Client: My target is a glutaredoxin domain-containing protein from Bacillaceae, possibly a single domain of it: MIMNTKVVIYTAEGCSFCIKQKEWLDNHSIEYKEKKVEFEKNRQELLEKKVLGVPYTIIKIEDEPNEITVAGFKLNKLESLLLED

The starting design is a 92-residue minibinder: MSEIERELEKLLRILRRARNNPPKYIYESDNAIQRAFENITKRPSEEAIELLIDFVEKALQGEEEEEGSSFIPIDLLIELVTLLLERVRAAQ

Here is the predicted structure of the unmutated complex.
Amino acid sequence: MIMNTKVVIYTAEGCSFCIKQKEWLDNHSIEYKEKKVEFEKNRQELLEKKVLGVPYTIIKIEDEPNEITVAGFKLNKLESLLLED
Amino acid sequence: MSEIERELEKLLRILRRARNNPPKYIYESDNAIQRAFENITKRPSEEAIELLIDFVEKALQGEEEEEGSSFIPIDLLIELVTLLLERVRAAQ
């Protein structure tokens, strides 16, 4: 049974790793919501989390109490979280 | 002025100077800058801030990215350090 999973990625203009991660997600048909830090609301969300860098990925799996976060461009970790099982 | 305030102001001067020159990002690997920043927000000290400054200065030399790297928007880091400095001043 495939769990319902929501993916959010924080990005910035000019961030080459952000582009590569979005391409990887698109190539694997993984839906995601992009939050650009150029928008003040998204920047404030990162400030509240004290997160400095992009790409920053939040994965919410249905029925899991805690969200999973991935700081930086880590495709092997995303593959493990999103494609395996 | 406290040593912590002076070190945070030094960090802001470095970041503002770097912001004026493209690129507007700091590359880091292994999340070193993120971890150092987390440490100073929990327990600011002259030594911890100097370590963060060292990581920032090395990262500003601009090495190519590898998997595991983050792009740190300089404006975001300036804003976070500014908030920390305000907290430190308010605690006087």

Where does it sit?

Consultant: The site spans target Ala12 to Phe17, the helix bearing Arg43 and Leu47, the loop from Lys50 to Pro55, and Ala71 to Asn76. All structures and binding effects here are computed, not measured.

Client: What does p.Glu66Val + p.Phe71Tyr do to the binder? Its loop residue Glu66 grazes target Phe17, while strand residue Phe71 rests against target Cys15, Ser16 and Phe17 and pairs backbones with Val54.

Consultant: The variant ranks about the same, so the start remains the running best. Tyr71 hydrogen-bonds to target Ser16 and keeps the other contacts, apparently an even trade.

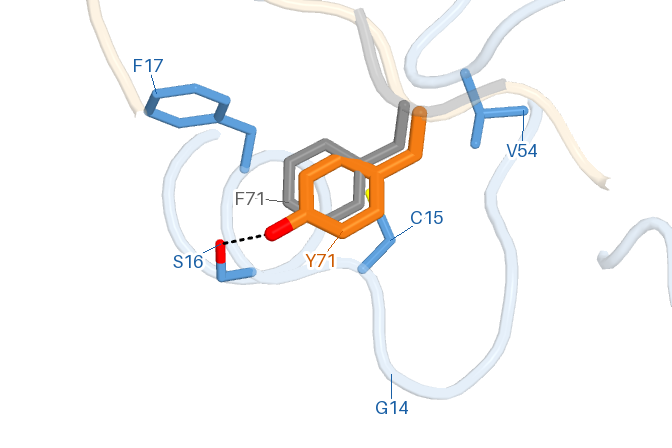
Binder p.Phe71Tyr beside target Cys15, Ser16 and Phe17, with the old side chain gray, the new orange and the target blue. In every panel, a dashed line is a polar contact in that particular model; the text follows the consensus of the predictions, so the two can differ.

Client: And p.Glu65Gln + p.Ile72Tyr? Glu65 brushes target Phe17, and Ile72, on the strand, touches target Leu52.

Consultant: Predicted binding is essentially unchanged, and neither mutation is kept. The variant has no reliable placement, so contacts cannot say why.

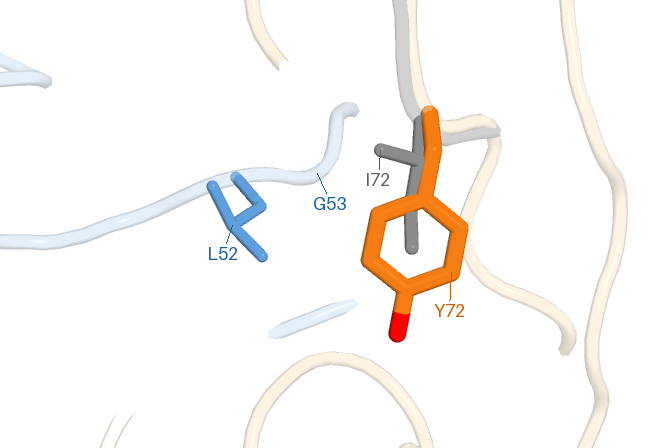
Binder p.Ile72Tyr near target Leu52 and Gly53.

Client: What about p.Gly68Ser + p.Ser69Pro? Both loop residues bond to the backbone of target Phe73, and Ser69 also meets target Phe17.

Consultant: It ties by the score, so the start stays. Ser68 reaches target Lys74 and Pro69 lies against target Phe17 and Phe73, but binder Glu67 loses its bond to target Leu75, perhaps cancelling any gain.

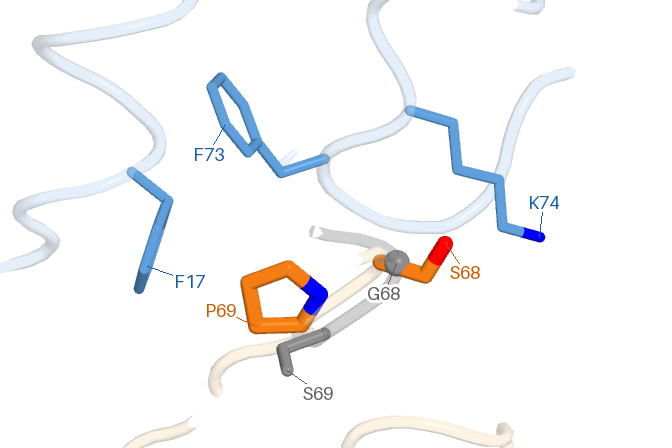
Binder p.Gly68Ser + p.Ser69Pro with target Phe17, Phe73 and Lys74.

Client: How does p.Tyr25Lys + p.Ile72Glu fare? Tyr25, on the first strand, hydrogen-bonds to target Glu13's backbone, and Ile72 touches target Leu52.

Consultant: It ranks worse, with no dependable pose. A charge beside that leucine may be costly, though either mutation could be responsible.

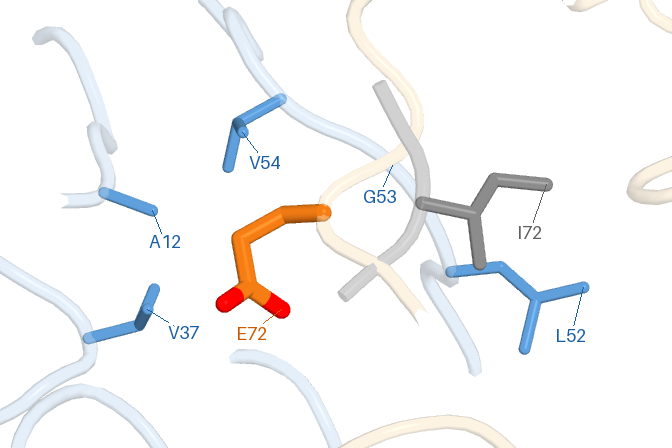
Binder p.Ile72Glu overlaid on the earlier pose, near target Leu52 and Val54.

Client: And p.Glu67Ile + p.Pro73Val? Glu67 bonds to the backbone of target Leu75 and Asn76, while binder Pro73, on the strand, skims target Leu52 and its surroundings.

Consultant: Predicted binding is far stronger, making this the running best. Val73 forms a backbone hydrogen bond with target Leu52, Ile67 has no lasting contact, and binder Leu80 gains target Lys50. Valine supplies the backbone NH that proline lacks, a plausible cause, although the mutations come together.

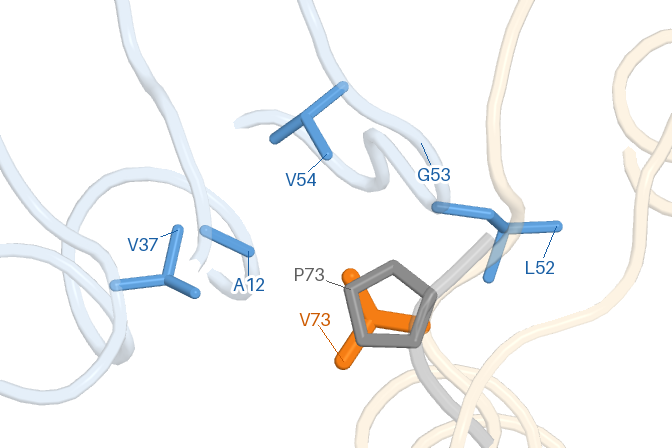
Binder p.Pro73Val beside target Leu52, Gly53 and Val54.

Client: From there, what of p.Tyr25Asn + p.Phe71His + p.Leu77Ile? Tyr25 now grazes target Glu13 and Glu38, Phe71 contacts target Cys15 and Val54, and helical Leu77 meets target Leu52.

Consultant: By the model, it is far less likely to bind. Its placement is uncertain; losing phenylalanine's nonpolar face may contribute.

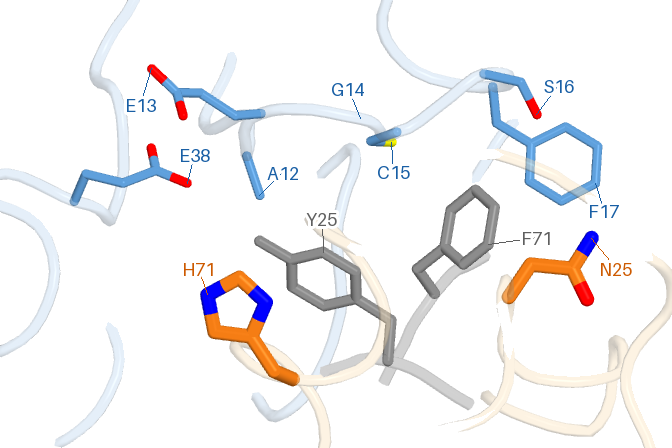
Binder p.Tyr25Asn + p.Phe71His overlaid on the earlier pose, near target Glu13, Cys15 and Phe17.

Client: And p.Gln34Leu + p.Phe37Tyr + p.Phe71Tyr? Helical Gln34 and Phe37 touch target Leu52, Gln34 also bonds to the backbone of target Lys50 and Leu52, and Phe71 sits as before.

Consultant: This is far inferior by the score. No clear pose emerges, but leucine cannot make glutamine's side-chain hydrogen bonds, which could matter.

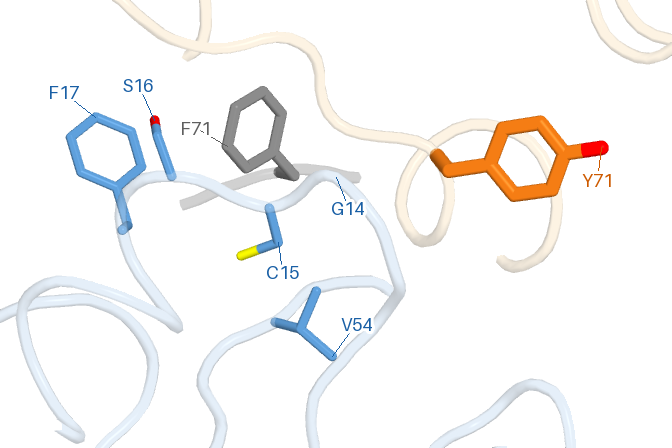
Binder p.Phe71Tyr overlaid on the earlier pose, near target Cys15, Ser16 and Val54.

Client: What about p.Val73Ile + p.Leu77Met? Both old residues engage target Leu52, by backbone bonding and packing respectively.

Consultant: It ranks far worse and cannot be placed reliably. Perhaps there is little room for longer side chains around that leucine.

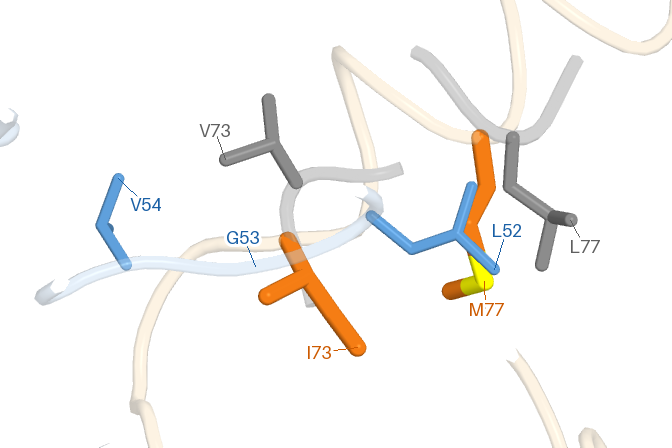
Binder p.Val73Ile + p.Leu77Met with target Leu52, Gly53 and Val54.

Client: And p.Tyr27Gly + p.Ser69Ala + p.Glu79Arg? Strand residue Tyr27 touches target Phe17, Ser69 bonds to target Phe73, and helical Glu79 salt-bridges target Arg43 while touching Leu47.

Consultant: Predicted binding is much weaker. The pose is unresolved; facing arginines might repel, and glycine removes an aromatic ring and may loosen the strand.

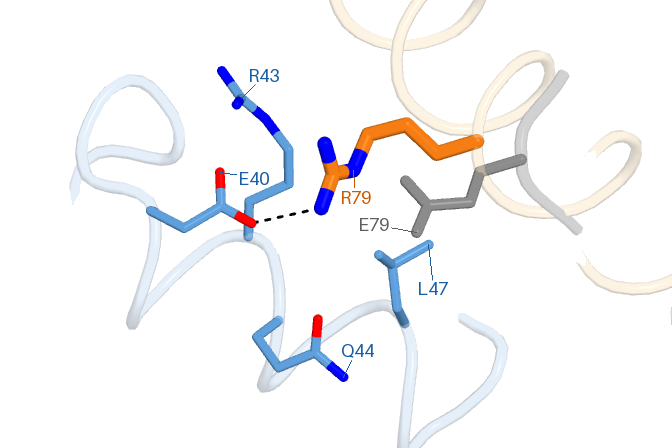
Binder p.Glu79Arg near target Arg43, Gln44 and Leu47.

Client: How about p.Asp54Asn + p.Ser69Gly + p.Leu80Gln? Helical Asp54 has no stable target contact, Ser69 bonds to target Phe73, and helical Leu80 leans on target Leu47 and Lys50.

Consultant: The variant is superior by the score and becomes the running best. Gln80 hydrogen-bonds to target Leu47's backbone while packing against Leu47 and Leu52. Binder Gly69 keeps its bond, and Asn54 stays uninvolved. Glutamine's mix of nonpolar stem and polar tip may help, though its effect is not isolated.

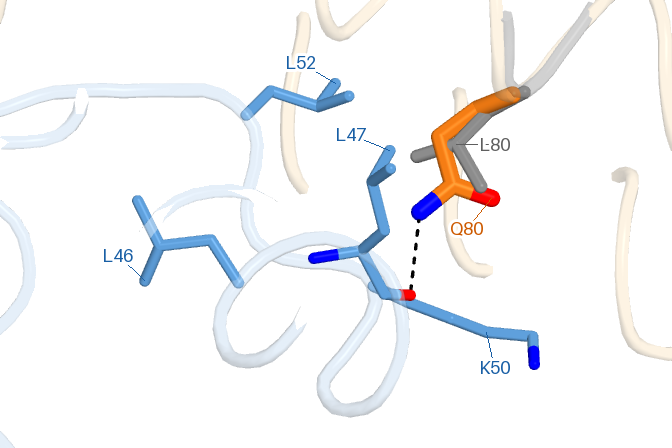
Binder p.Leu80Gln among target Leu46, Leu47, Lys50 and Leu52.

Client: And p.Glu65Val + p.Ser70Gly? Glu65 now lacks a steady partner, while Ser70, on the strand, lightly touches target Phe17, Val54 and Gly72.

Consultant: It ranks far worse. Both new residues make only glancing contacts, which do not explain the drop; glycine might make the strand too flexible.

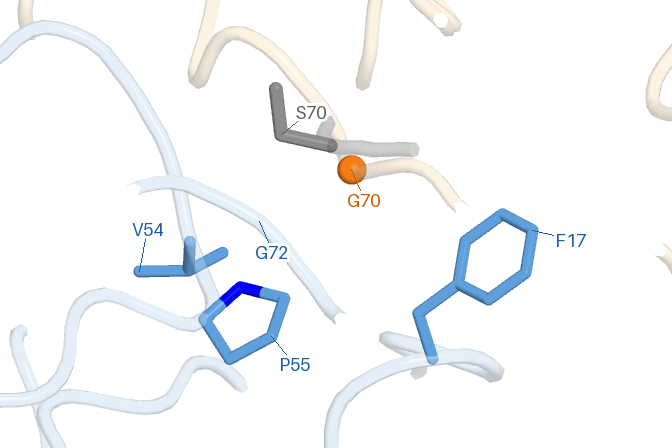
Binder p.Ser70Gly near target Phe17, Val54, Pro55 and Gly72.

Client: What of p.Glu66Asp + p.Phe71Tyr? Glu66 brushes target Phe17; Phe71 contacts target Cys15 and Phe17 and pairs with Val54.

Consultant: Binding is much less likely, by the model. Asp66 bonds to target Ser16's backbone, but Tyr71 holds no steady contact, and binder Asp75 loses its bond to target Arg43. Tyrosine is tolerated in the starting design, so the cause may involve Asp66 or the changed background.

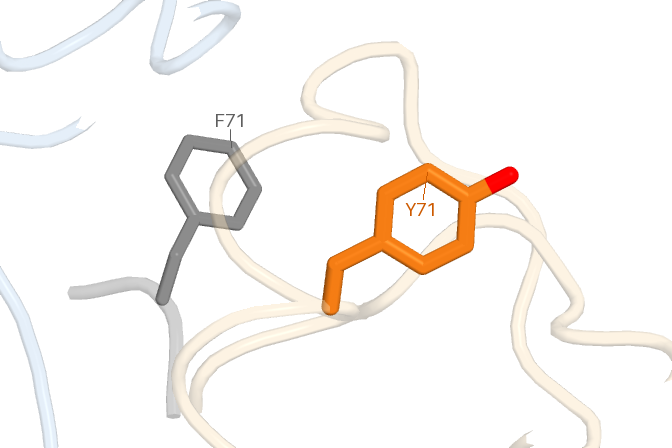
Binder p.Phe71Tyr, with the old binder overlaid on the new pose and no target residue within drawing range.

Client: And p.Tyr25Phe + p.Leu76Val + p.Gln80Lys? Tyr25 engages target Ala12 and Glu13, helical Leu76 nestles among target Arg43, Leu46, Leu47 and Leu52, and Gln80 bonds to target Leu47.

Consultant: By the score it is far inferior. There is no trustworthy pose, but valine may underfill that hollow, and lysine brings positive charge near target Lys50.

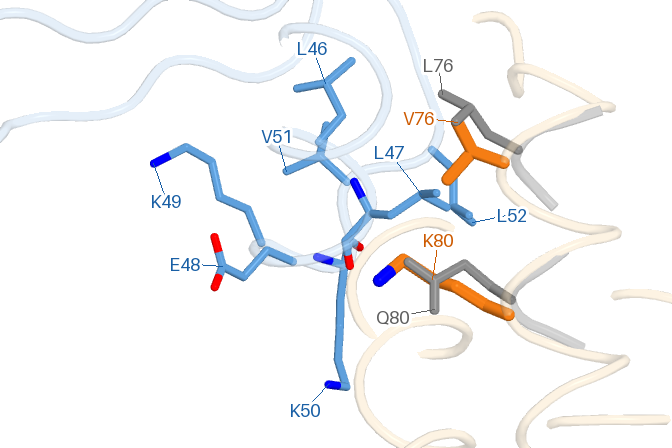
Binder p.Leu76Val + p.Gln80Lys overlaid on the earlier pose, near target Leu47, Lys50 and Leu52.

Client: How does p.Glu7Arg + p.Gly68Glu + p.Leu77Ala do? Helical Glu7 has no regular target contact, Gly68 grazes target Phe17 and Phe73, and Leu77 meets target Leu52.

Consultant: It ranks about level and is not kept. Glu68 lies against target Phe73 and Lys74 and bonds to Leu75's backbone, while binder Ala77 scarcely reaches target Leu52. Other contacts shift too, so gains and losses may balance.

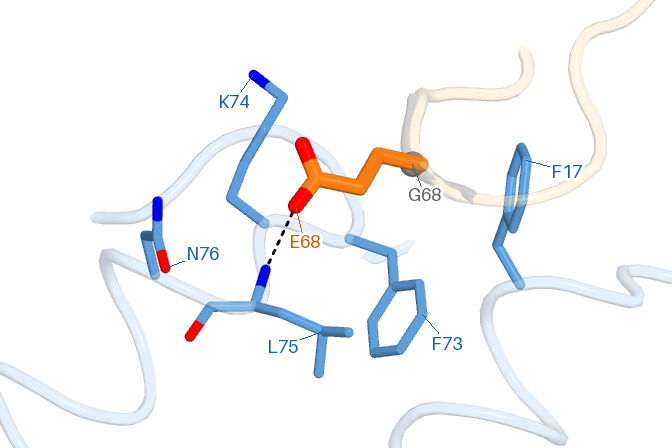
Binder p.Gly68Glu beside target Phe73, Lys74 and Leu75.

Client: And p.Leu76Phe + p.Gln80Asp? Both old residues contact target Leu47 and Leu52.

Consultant: Predicted binding is far weaker, with no settled pose. Phenylalanine may crowd the hollow, and aspartate cannot donate glutamine's hydrogen bond.

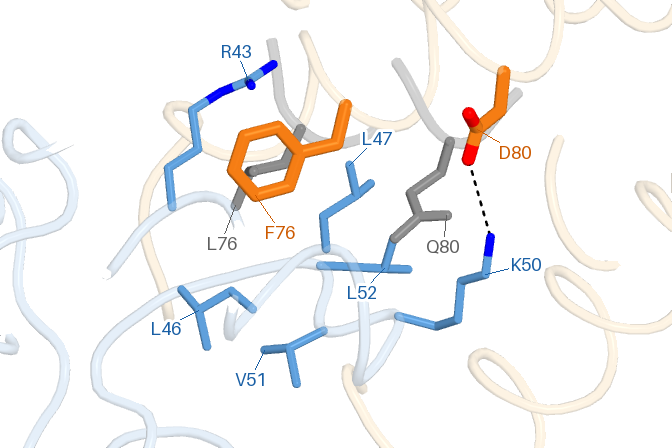
Binder p.Leu76Phe + p.Gln80Asp with target Arg43, Leu46, Leu47 and Leu52.

Client: What about p.Asn31Met + p.Gly69Leu? Loop residue Asn31 skims target Ala71 and Lys74, and Gly69 pairs backbones with target Phe73.

Consultant: This ranks much worse. Its geometry is uncertain, though leucine might suit the loop's shape poorly.

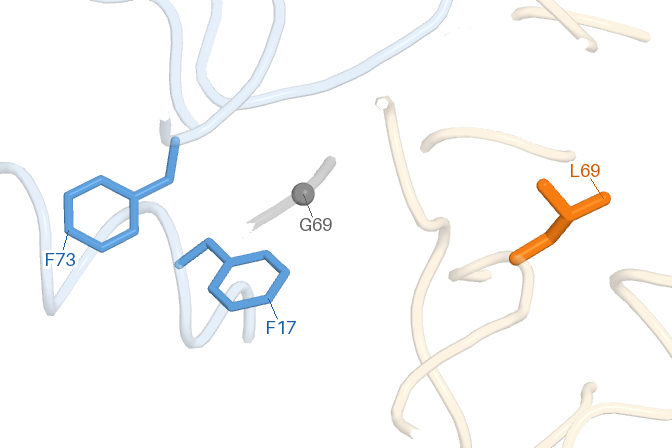
Binder p.Gly69Leu overlaid on the earlier pose, near target Phe17 and Phe73.

Client: And p.Gly68Leu + p.Leu76Asp? Gly68 grazes target Phe17 and Phe73, and Leu76 fills the hollow beside target Leu47.

Consultant: The model finds it far less likely to bind. Leu68 has no steady partner, Asp76 retains only target Leu47, and binder Gln34, Asp75 and Glu79 lose contacts. A carboxylate among leucines is probably costly.

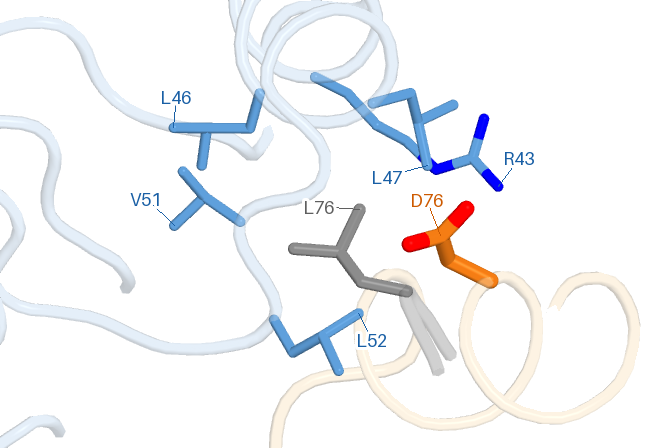
Binder p.Leu76Asp among target Arg43, Leu46, Leu47 and Leu52.

Client: What of p.Gly69Ser + p.Val73Pro + p.Gln80Leu? The current residues bond to the backbones of target Phe73, Leu52 and Leu47, respectively.

Consultant: Restoring these starting residues is far inferior by the score. Ser69 keeps its bond, but Pro73 and Leu80 lose theirs, as does binder Asp75 with target Arg43. Those hydrogen bonds plausibly matter.

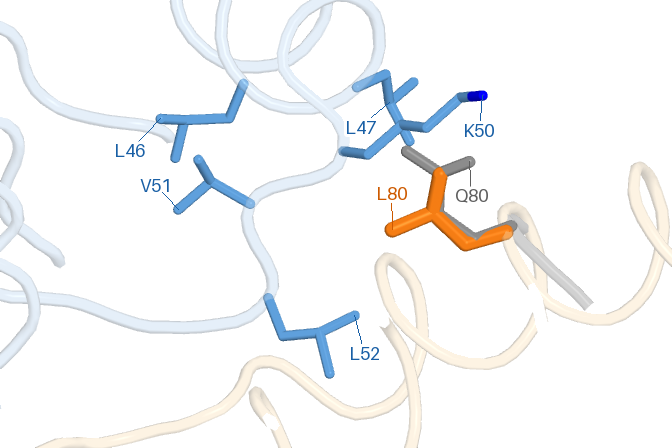
Binder p.Gln80Leu near target Leu47, Lys50 and Leu52.

Client: And p.Ile67Pro + p.Gly68Glu? Both loop residues brush target Phe73, and Gly68 also target Phe17.

Consultant: Predicted binding is stronger, and this becomes the running best. Glu68 again meets target Phe73 and Lys74 and bonds to Leu75's backbone. Binder Pro67 touches little but may stiffen the loop. The earlier tie with Glu68 suggests that its companion mutations matter.

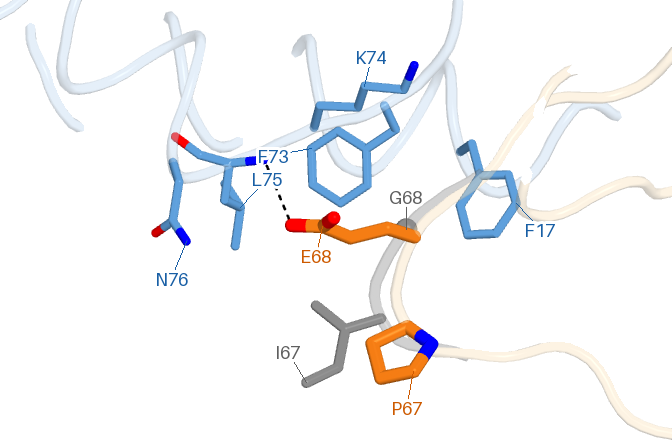
Binder p.Ile67Pro + p.Gly68Glu beside target Phe17, Phe73, Lys74 and Leu75.

Client: Which design is best overall?

Consultant: That one, which ranks far better than the start and has a confidently predicted interface. It carries p.Asp54Asn + p.Glu67Pro + p.Gly68Glu + p.Ser69Gly + p.Pro73Val + p.Leu80Gln: MSEIERELEKLLRILRRARNNPPKYIYESDNAIQRAFENITKRPSEEAIELLINFVEKALQGEEEEPEGSFIVIDLLIEQVTLLLERVRAAQ

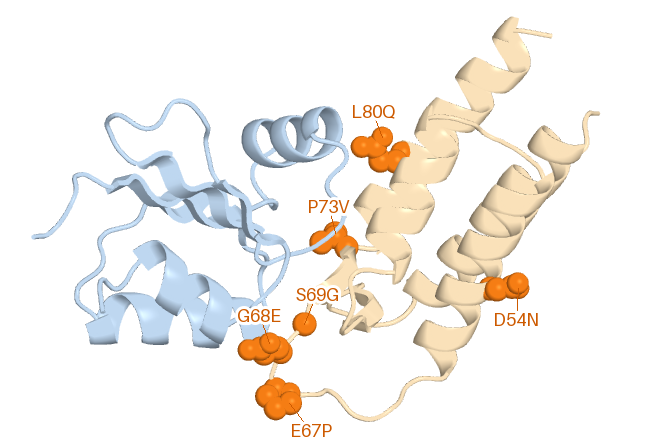
The final complex, target pale blue and binder pale orange, with side chains that differ from the start as orange spheres.

Client: So what does this target want from a binder?

Consultant: The predictions favor backbone pairing, from binder Gly69, Phe71 and Val73 to target Phe73, Val54 and Leu52, respectively. They favor nonpolar cover for target Leu52 from binder Phe37, Ile72, Leu76 and Leu77, and aromatic rings at binder positions 27 and 71 against target Phe17.

Around that core, the preferred design has polar side chains reaching the target's backbone, namely binder Tyr25, Gln34, Glu68 and Gln80, plus acidic Glu79 opposite target Arg43.

On the binder, the predictions argue against proline at 73, glycine at 70, charge at 72 or 76, resizing Leu76, and arginine at 79. Each warning is an inference, since every variant combines mutations.